# Nanobody changes at the surface of nitrogen regulatory protein P-II

Target, bacterial nitrogen regulatory protein P-II: MAEMQMVLIVCDAGVTARVTEIINEAGAPGYTVLHDATGKGESGPRENTPIWPGLNSVILCAVPADCVPNIREGLDALRKQRSARHLPLKMFVWALEEAH

Starting nanobody: QVQLQESGGGLVQAGGSLRLSCAASGSISNARLLGWYRQAPGKQRELLASISNRGRKYYADSVKDRFTISRDNAKNTVYLQINSLKPEDTAVYYCNSIYAIGPVSADEYWGQGTQVTVSS

In silico complex, binder last:
Amino acid sequence: MAEMQMVLIVCDAGVTARVTEIINEAGAPGYTVLHDATGKGESGPRENTPIWPGLNSVILCAVPADCVPNIREGLDALRKQRSARHLPLKMFVWALEEAH
Amino acid sequence: QVQLQESGGGLVQAGGSLRLSCAASGSISNARLLGWYRQAPGKQRELLASISNRGRKYYADSVKDRFTISRDNAKNTVYLQINSLKPEDTAVYYCNSIYAIGPVSADEYWGQGTQVTVSS
């Protein structure tokens, strides 16, 4: 049995298609996208920018652990592209325990 | 059950090259990830390179410019070209295959390993 991990990516909605392509190319069996994810709070001017509220996607995928370096490398390359350098792009990873 | 058999190891002088092969007893076209690892005496096994079912390749920083992974689905074989070899590359090299068996589970298979020895 291979070790499985959950990958959660929060990104600018404009790069969602590129992120899902990276995940698929890394060997992910599938993913789920939550479109139009917004955050709210009173922590400052981010509430007033059109770039953050209503412009995020959240992507979840369960992958074999050894796919994670490939996904990370693809996201790092995307972040370095001039068109994406300043866009939100964050990856979180945690271990999965198979439920009964 | 998939069985994996590595070959192509041996003794080589520093600066030399080898091509390692890993023959699978079953189809590799559905493997989510195919990988090459090595383990030197007294060290932990390390991932060197992987190739996904979609052809995306990964390389560890220590080998990125010298090693190349490839696959031939028709022959059920994965390859590792290892160039500019150094004595510190001396290790047993293993191939590994991973298959999804459910949405959150996968099976993993390992070869027996092939010895690579690099002399100065």

The site on the target includes two helical stretches, one bearing Glu25 and the other Asp66, Pro69, Asn70 and Glu73. It also takes in the loop around Pro29, strand residues Thr32, Ala62 and Pro64, and the N-terminus. The binder starts with CDR2 against the helices, CDR1 beside target Asp66 and CDR3 along the strands and N-terminus.

All structures and binding effects here are computed, not measured. Numbering is sequential along each chain and follows no antibody scheme. Each mutant is made from the running best, initially the starting nanobody, and compared with it.

## Arg56His

Binder Arg56, in CDR2, forms a salt bridge with target Glu25 and hydrogen bonds with target Asn70. The predicted verdict on Arg56His is strongly detrimental. No reliable model of the complex emerges. Histidine is shorter and mostly neutral, so it probably cannot link the two helices as arginine does.

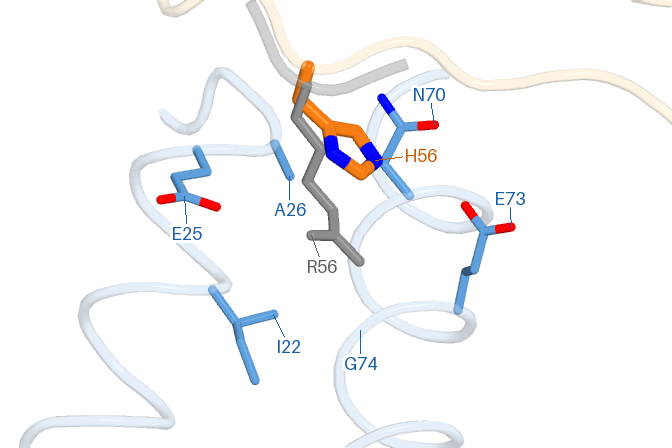
Arg56His near target Glu25 and Asn70, with the old side chain gray, the new one orange and target residues blue. Throughout, dashed lines are the polar contacts of just the one model drawn; the discussion ignores those that don't recur across predictions.

## Arg32Ala/Ser105Gly

Binder Arg32, in CDR1, grazes target Ala26 through Pro29, while Ser105, in CDR3, brushes target Met1, Met4 and Glu98. The computed effect of shortening both is very unfavorable. The binder's placement becomes uncertain. Lost side-chain bulk or a more flexible CDR3 could be responsible.

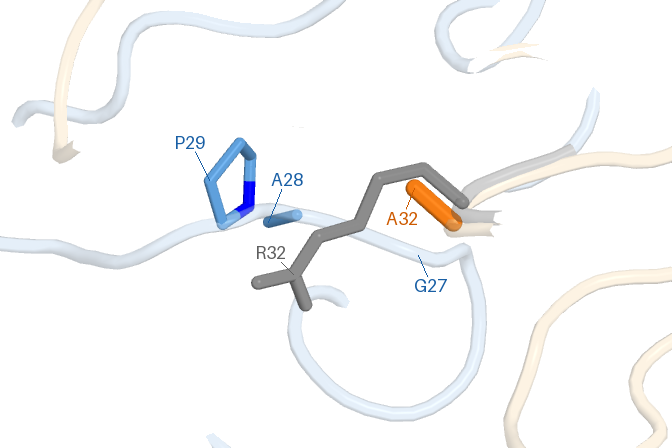
Arg32Ala beside target Gly27, Ala28 and Pro29.

## Leu33Asn

Binder Leu33, in CDR1, rests against target Asp66 and Cys67. When Leu33Asn is introduced into the running best, predicted binding declines sharply, and no dependable pose is found. Asparagine is similar in size but polar, which suggests that this spot needs a nonpolar surface.

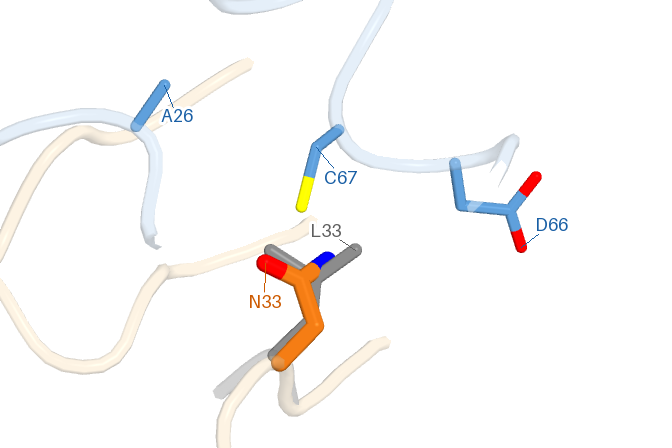
Leu33Asn laid onto the earlier design's pose, near target Ala26, Asp66 and Cys67.

## Ser52Thr/Pro103Ala

Binder Ser52, in CDR2, hydrogen bonds to the backbone of target Glu25 and touches Ala26. Binder Pro103, in CDR3, only skims target Pro29 and Ala62. This mutant is predicted to be detrimental. Its bound arrangement is unresolved. Threonine's extra methyl may crowd the helix, or losing proline may loosen CDR3.

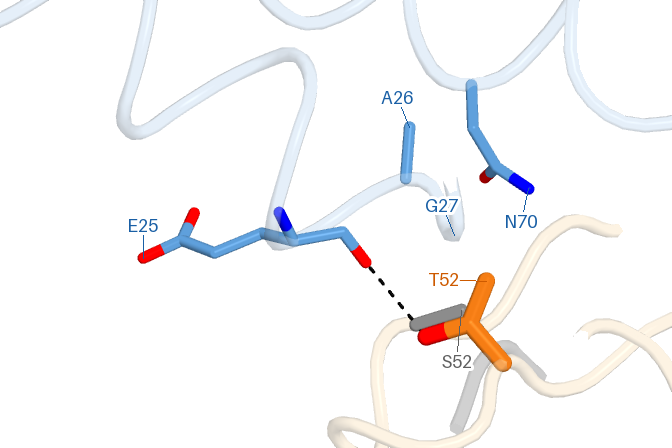
Ser52Thr beside target Glu25, Ala26 and Gly27.

## Arg54Lys/Val104Phe

Binder Arg54, in CDR2, lies against target Glu25, and Val104, in CDR3, against target Ala62 and Leu96. The modelled effect on binding is favorable, and both changes are carried forward.

Lys54 touches target Asn24 as well as Glu25, while Phe104 keeps only the Ala62 contact. Binder Arg32 gains a hydrogen bond to the backbone of target Ala28, and binder Ile98 loses contact with target Ala2. Lysine may fit the helix better while keeping the positive charge, but neither change can be credited alone.

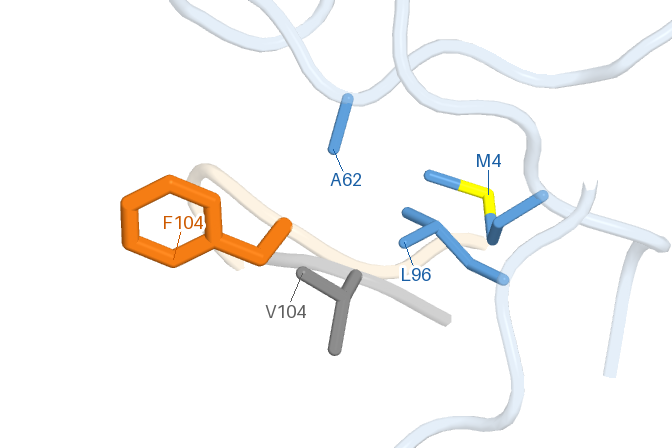
Val104Phe near target Met4, Ala62 and Leu96.

## Lys54Thr

Binder Lys54 lies along target Asn24 and Glu25. With threonine in its place, predicted binding declines. The complex cannot be modelled with confidence. A short, neutral side chain plausibly gives up both reach and attraction to the glutamate.

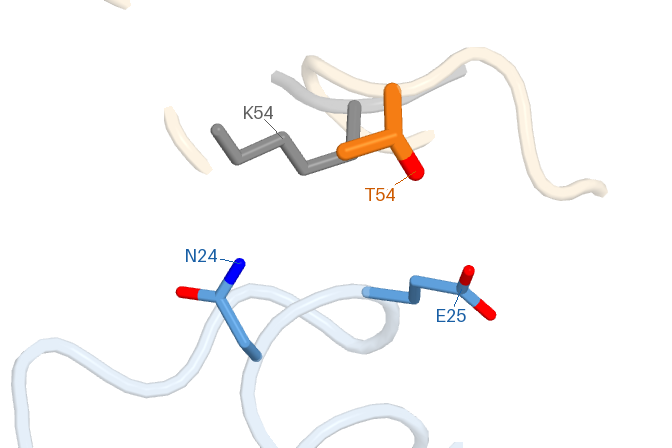
Lys54Thr beside target Asn24 and Glu25.

## Pro103Arg

Binder Pro103 makes only glancing contact with target Pro29, Gly30 and Ala62. The computed verdict on Pro103Arg is beneficial, and it joins the running best. Arg103 hydrogen bonds to target Thr32, although binder Phe104 loses its contact with target Ala62. The long side chain appears to reach a polar partner to which proline cannot donate a bond.

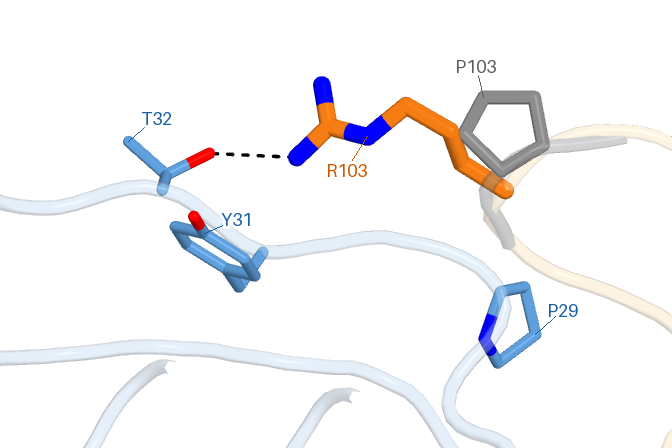
Pro103Arg near target Pro29, Tyr31 and Thr32.

## Tyr58Asn/Gly102Phe

Binder Tyr58, in CDR2, covers target Pro69 and Asn70, and Gly102, in CDR3, just reaches target Pro29. The expected effect of this pair is highly unfavorable. There is no trustworthy pose to inspect. Removing the tyrosine ring may cost packing, while phenylalanine may not fit where glycine sits.

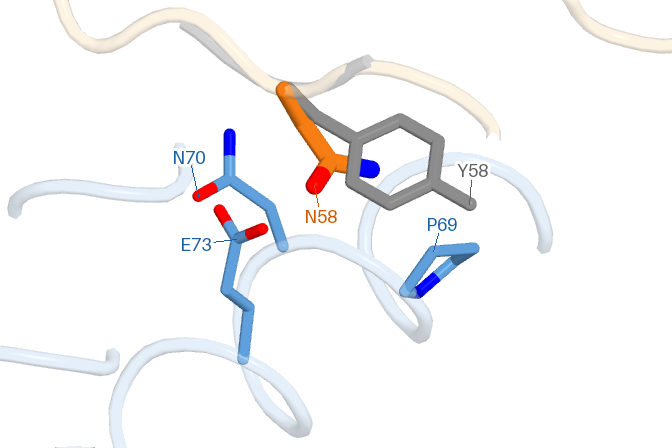
Tyr58Asn laid onto the earlier design's pose, near target Pro69, Asn70 and Glu73.

## Arg32Phe/Ala100Phe

Binder Arg32 touches target Gly27 and hydrogen bonds to the Ala28 backbone. Binder Ala100, in CDR3, sits against target Pro29. When both become phenylalanine, modelled binding falls steeply.

Phe32 keeps the Gly27 contact without the hydrogen bond. Phe100 spreads over target Ala28, Pro29 and Pro64, and binder Phe104 regains target Ala62. The added contacts do not explain the decline, though two rings may be too bulky around one small loop.

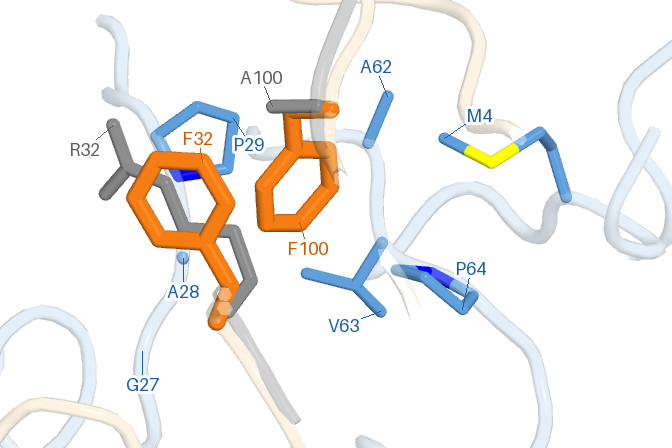
Arg32Phe/Ala100Phe around target Gly27, Ala28, Pro29 and Pro64.

## Ser52Asp/Ile98Leu

Binder Ser52 bonds to the backbone of target Glu25, and Ile98, in CDR3, leans on target Pro64. The prediction for this mutant is severely detrimental. Its position on the target is uncertain. Aspartate would put negative charge beside the glutamate and remove a hydrogen bond donor, but leucine's different branching could also matter.

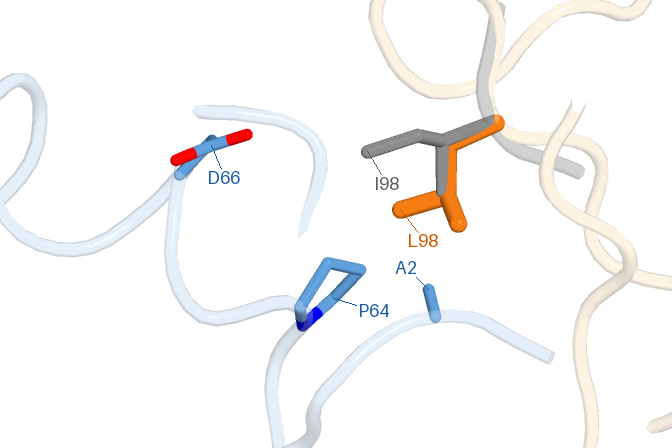
Ile98Leu laid onto the earlier design's pose, near target Ala2, Pro64 and Asp66.

## Lys54Tyr

In the running best, binder Lys54 contacts target Glu25. The computed effect of Lys54Tyr is strongly unfavorable. Tyrosine touches target Asn24 and Glu25, and binder Arg103 adds contact with target Gly30. Taken with the threonine mutant, this suggests that positive charge matters more than contact area at position 54.

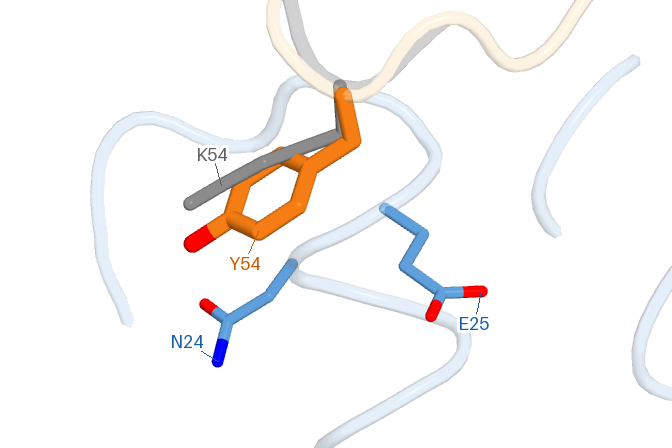
Lys54Tyr beside target Asn24 and Glu25.

## Arg103Phe

Binder Arg103 hydrogen bonds to target Thr32. When phenylalanine replaces it, predicted binding weakens. The ring settles against target Gly30 but has no donor for Thr32, and the packing apparently does not make up for that bond.

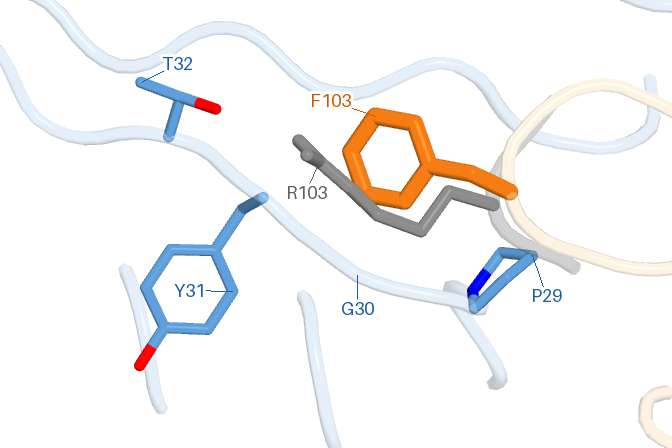
Arg103Phe along target Pro29, Gly30, Tyr31 and Thr32.

## Tyr58Arg

Binder Tyr58 lies over target Pro69 and Asn70. The modelled verdict on Tyr58Arg is heavily detrimental.

Arginine merely brushes target Glu73 and Gly74. Binder Leu33 leaves target Asp66 and Cys67, and binder Tyr37 loses its hydrogen bond to Asp66. Binder Arg32 and Arg103 gain contacts with target Pro29 and Gly30, respectively. The tyrosine ring probably helps seat the binder on the Asp66 helix.

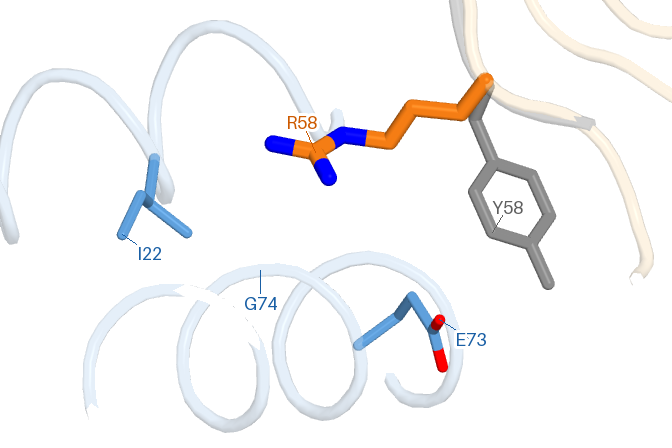
Tyr58Arg with the old binder laid onto the new pose, near target Ile22, Glu73 and Gly74.

## Arg32Ile

Binder Arg32 meets the target loop at Gly27 and bonds to the backbone of Ala28. The predicted effect of Arg32Ile is favorable, and the change is kept. Isoleucine trades those contacts for packing against target Pro29 and Pro64. A compact, branched hydrocarbon likely suits the two proline rings. Alanine may be too small and phenylalanine too large, although both appear only alongside a second change.

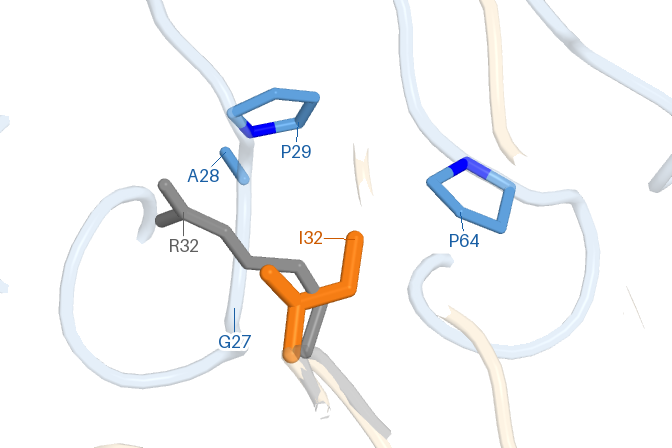
Arg32Ile near target Gly27, Ala28, Pro29 and Pro64.

## Glu108Lys

Binder Glu108, in CDR3, touches target Ala2 and lies close to the likewise negative Asp66. When Glu108Lys is introduced, computed binding improves, and this mutant becomes the running best.

Lysine keeps the Ala2 contact and forms a salt bridge with target Asp66, so turning repulsion into attraction is the likely cause. Asp66 also gains a hydrogen bond from binder Asn96 while losing packing against binder Tyr37. Binder Leu47 now reaches target Pro69, and binder Tyr58 reaches target Glu73.

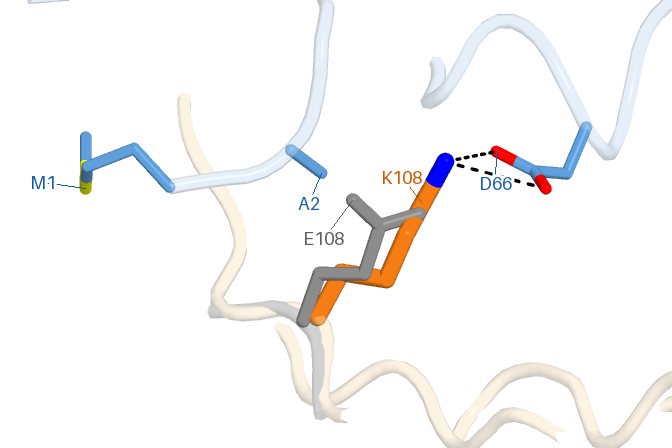
Glu108Lys near target Met1, Ala2 and Asp66.

## Ser52Asn/Asn96Leu

Binder Ser52 hydrogen bonds to the backbone of target Glu25, and Asn96, in CDR3, to target Asp66. The predicted verdict on the pair is strongly detrimental.

Asn52 keeps the backbone bond, while Leu96 touches Asp66 without bonding to it. Binder Lys54 comes away from target Asn24 and Glu25, and target Asn70 loses a hydrogen bond with binder Arg56 but gains one with binder Ser50. The larger residue at 52 may displace CDR2, and leucine may leave the aspartate short of a polar partner. Their effects cannot be separated.

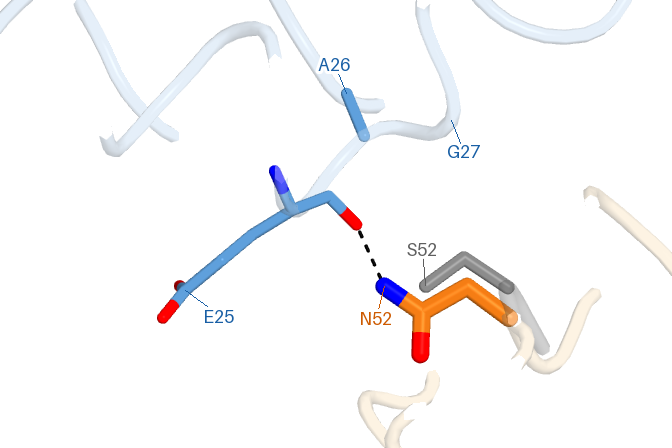
Ser52Asn beside target Glu25, Ala26 and Gly27.

## Ala100Leu

Binder Ala100 rests on target Pro29. The expected effect of Ala100Leu on binding is unfavorable. Leucine touches the same proline, but binder Arg103 loses its hydrogen bonds to target Thr32 and the Tyr31 backbone. Binder Lys54 swaps packing for a hydrogen bond at target Asn24, and binder Phe104 regains target Ala62. The extra bulk probably shifts CDR3 enough to disturb Arg103.

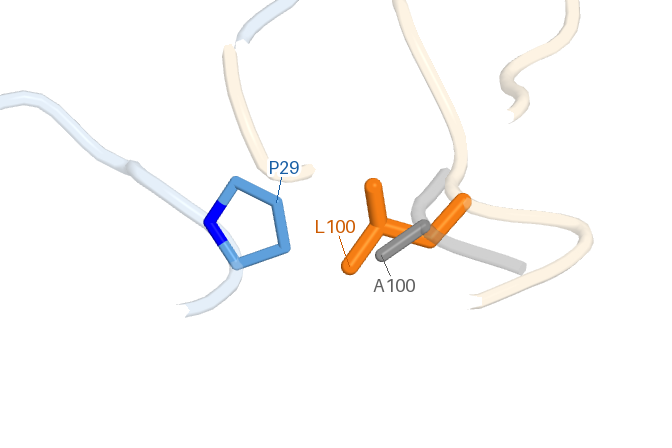
Ala100Leu against target Pro29.

## Ser105Glu

Binder Ser105 lightly touches target Met1 and Met4. With glutamate there, predicted binding holds about steady, and the change is not kept. Glu105 lies against target Met1 and binder Phe104 meets target Ala62, while binder Lys54 loses contact with target Asn24. These small shifts may cancel out.

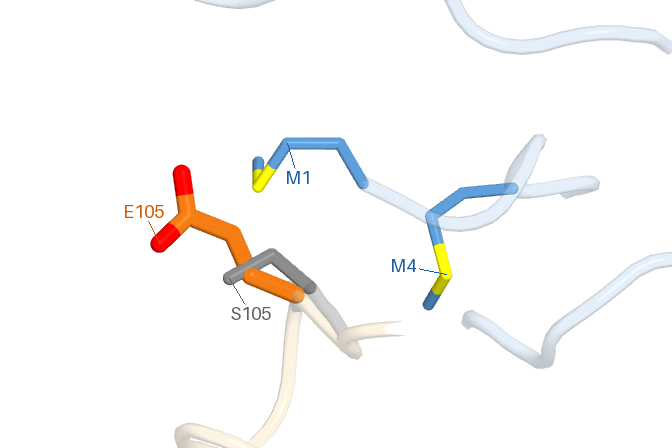
Ser105Glu near target Met1 and Met4.

## Arg32Ile/Arg54Lys/Pro103Arg/Val104Phe/Glu108Lys

The overall best design carries these five changes. It is predicted to bind far better than the starting nanobody, and its interface is modelled with confidence.

Final nanobody: QVQLQESGGGLVQAGGSLRLSCAASGSISNAILLGWYRQAPGKQRELLASISNKGRKYYADSVKDRFTISRDNAKNTVYLQINSLKPEDTAVYYCNSIYAIGRFSADKYWGQGTQVTVSS

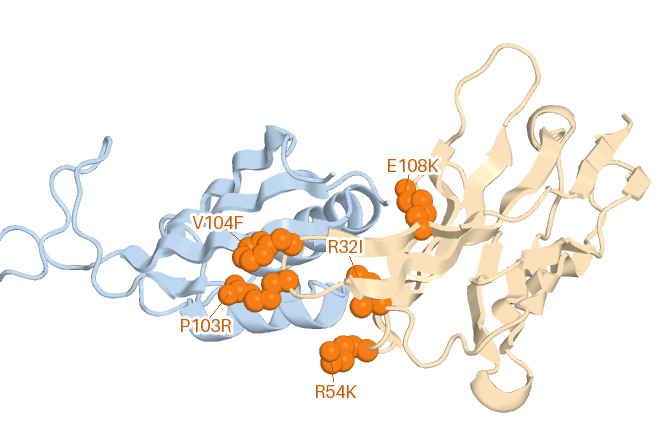
The whole final complex, with the target pale blue, the binder pale orange and side chains that differ from the start as orange spheres.

## What this target wants from a binder

The predictions favor long, positive side chains facing the target's acidic helices: binder Lys54 and Arg56 at Glu25, and binder Lys108 at Asp66. In the final model, binder Tyr37 and Asn96 also hydrogen bond to Asp66, binder Lys64 pairs with target Glu73, and binder Ala106 bonds backbone to backbone with target Ala2. None of those four is tested alone.

For packing, the predictions favor an aromatic ring at binder position 58 over target Pro69, leucine at 33 against target Asp66 and Cys67, and a branched nonpolar residue at 32 against target Pro29 and Pro64. At binder position 103 they favor a long hydrogen bond donor that reaches target Thr32.

They disfavor removing the charge at binder positions 54 or 56, placing an acid opposite target Asp66, making position 33 polar, losing the ring at 58 or enlarging Ala100. Serine looks safest at 52, although every replacement there comes with a second change. Added bulk can create contacts and still lower predicted binding, so charge and fit are better guides than contact alone.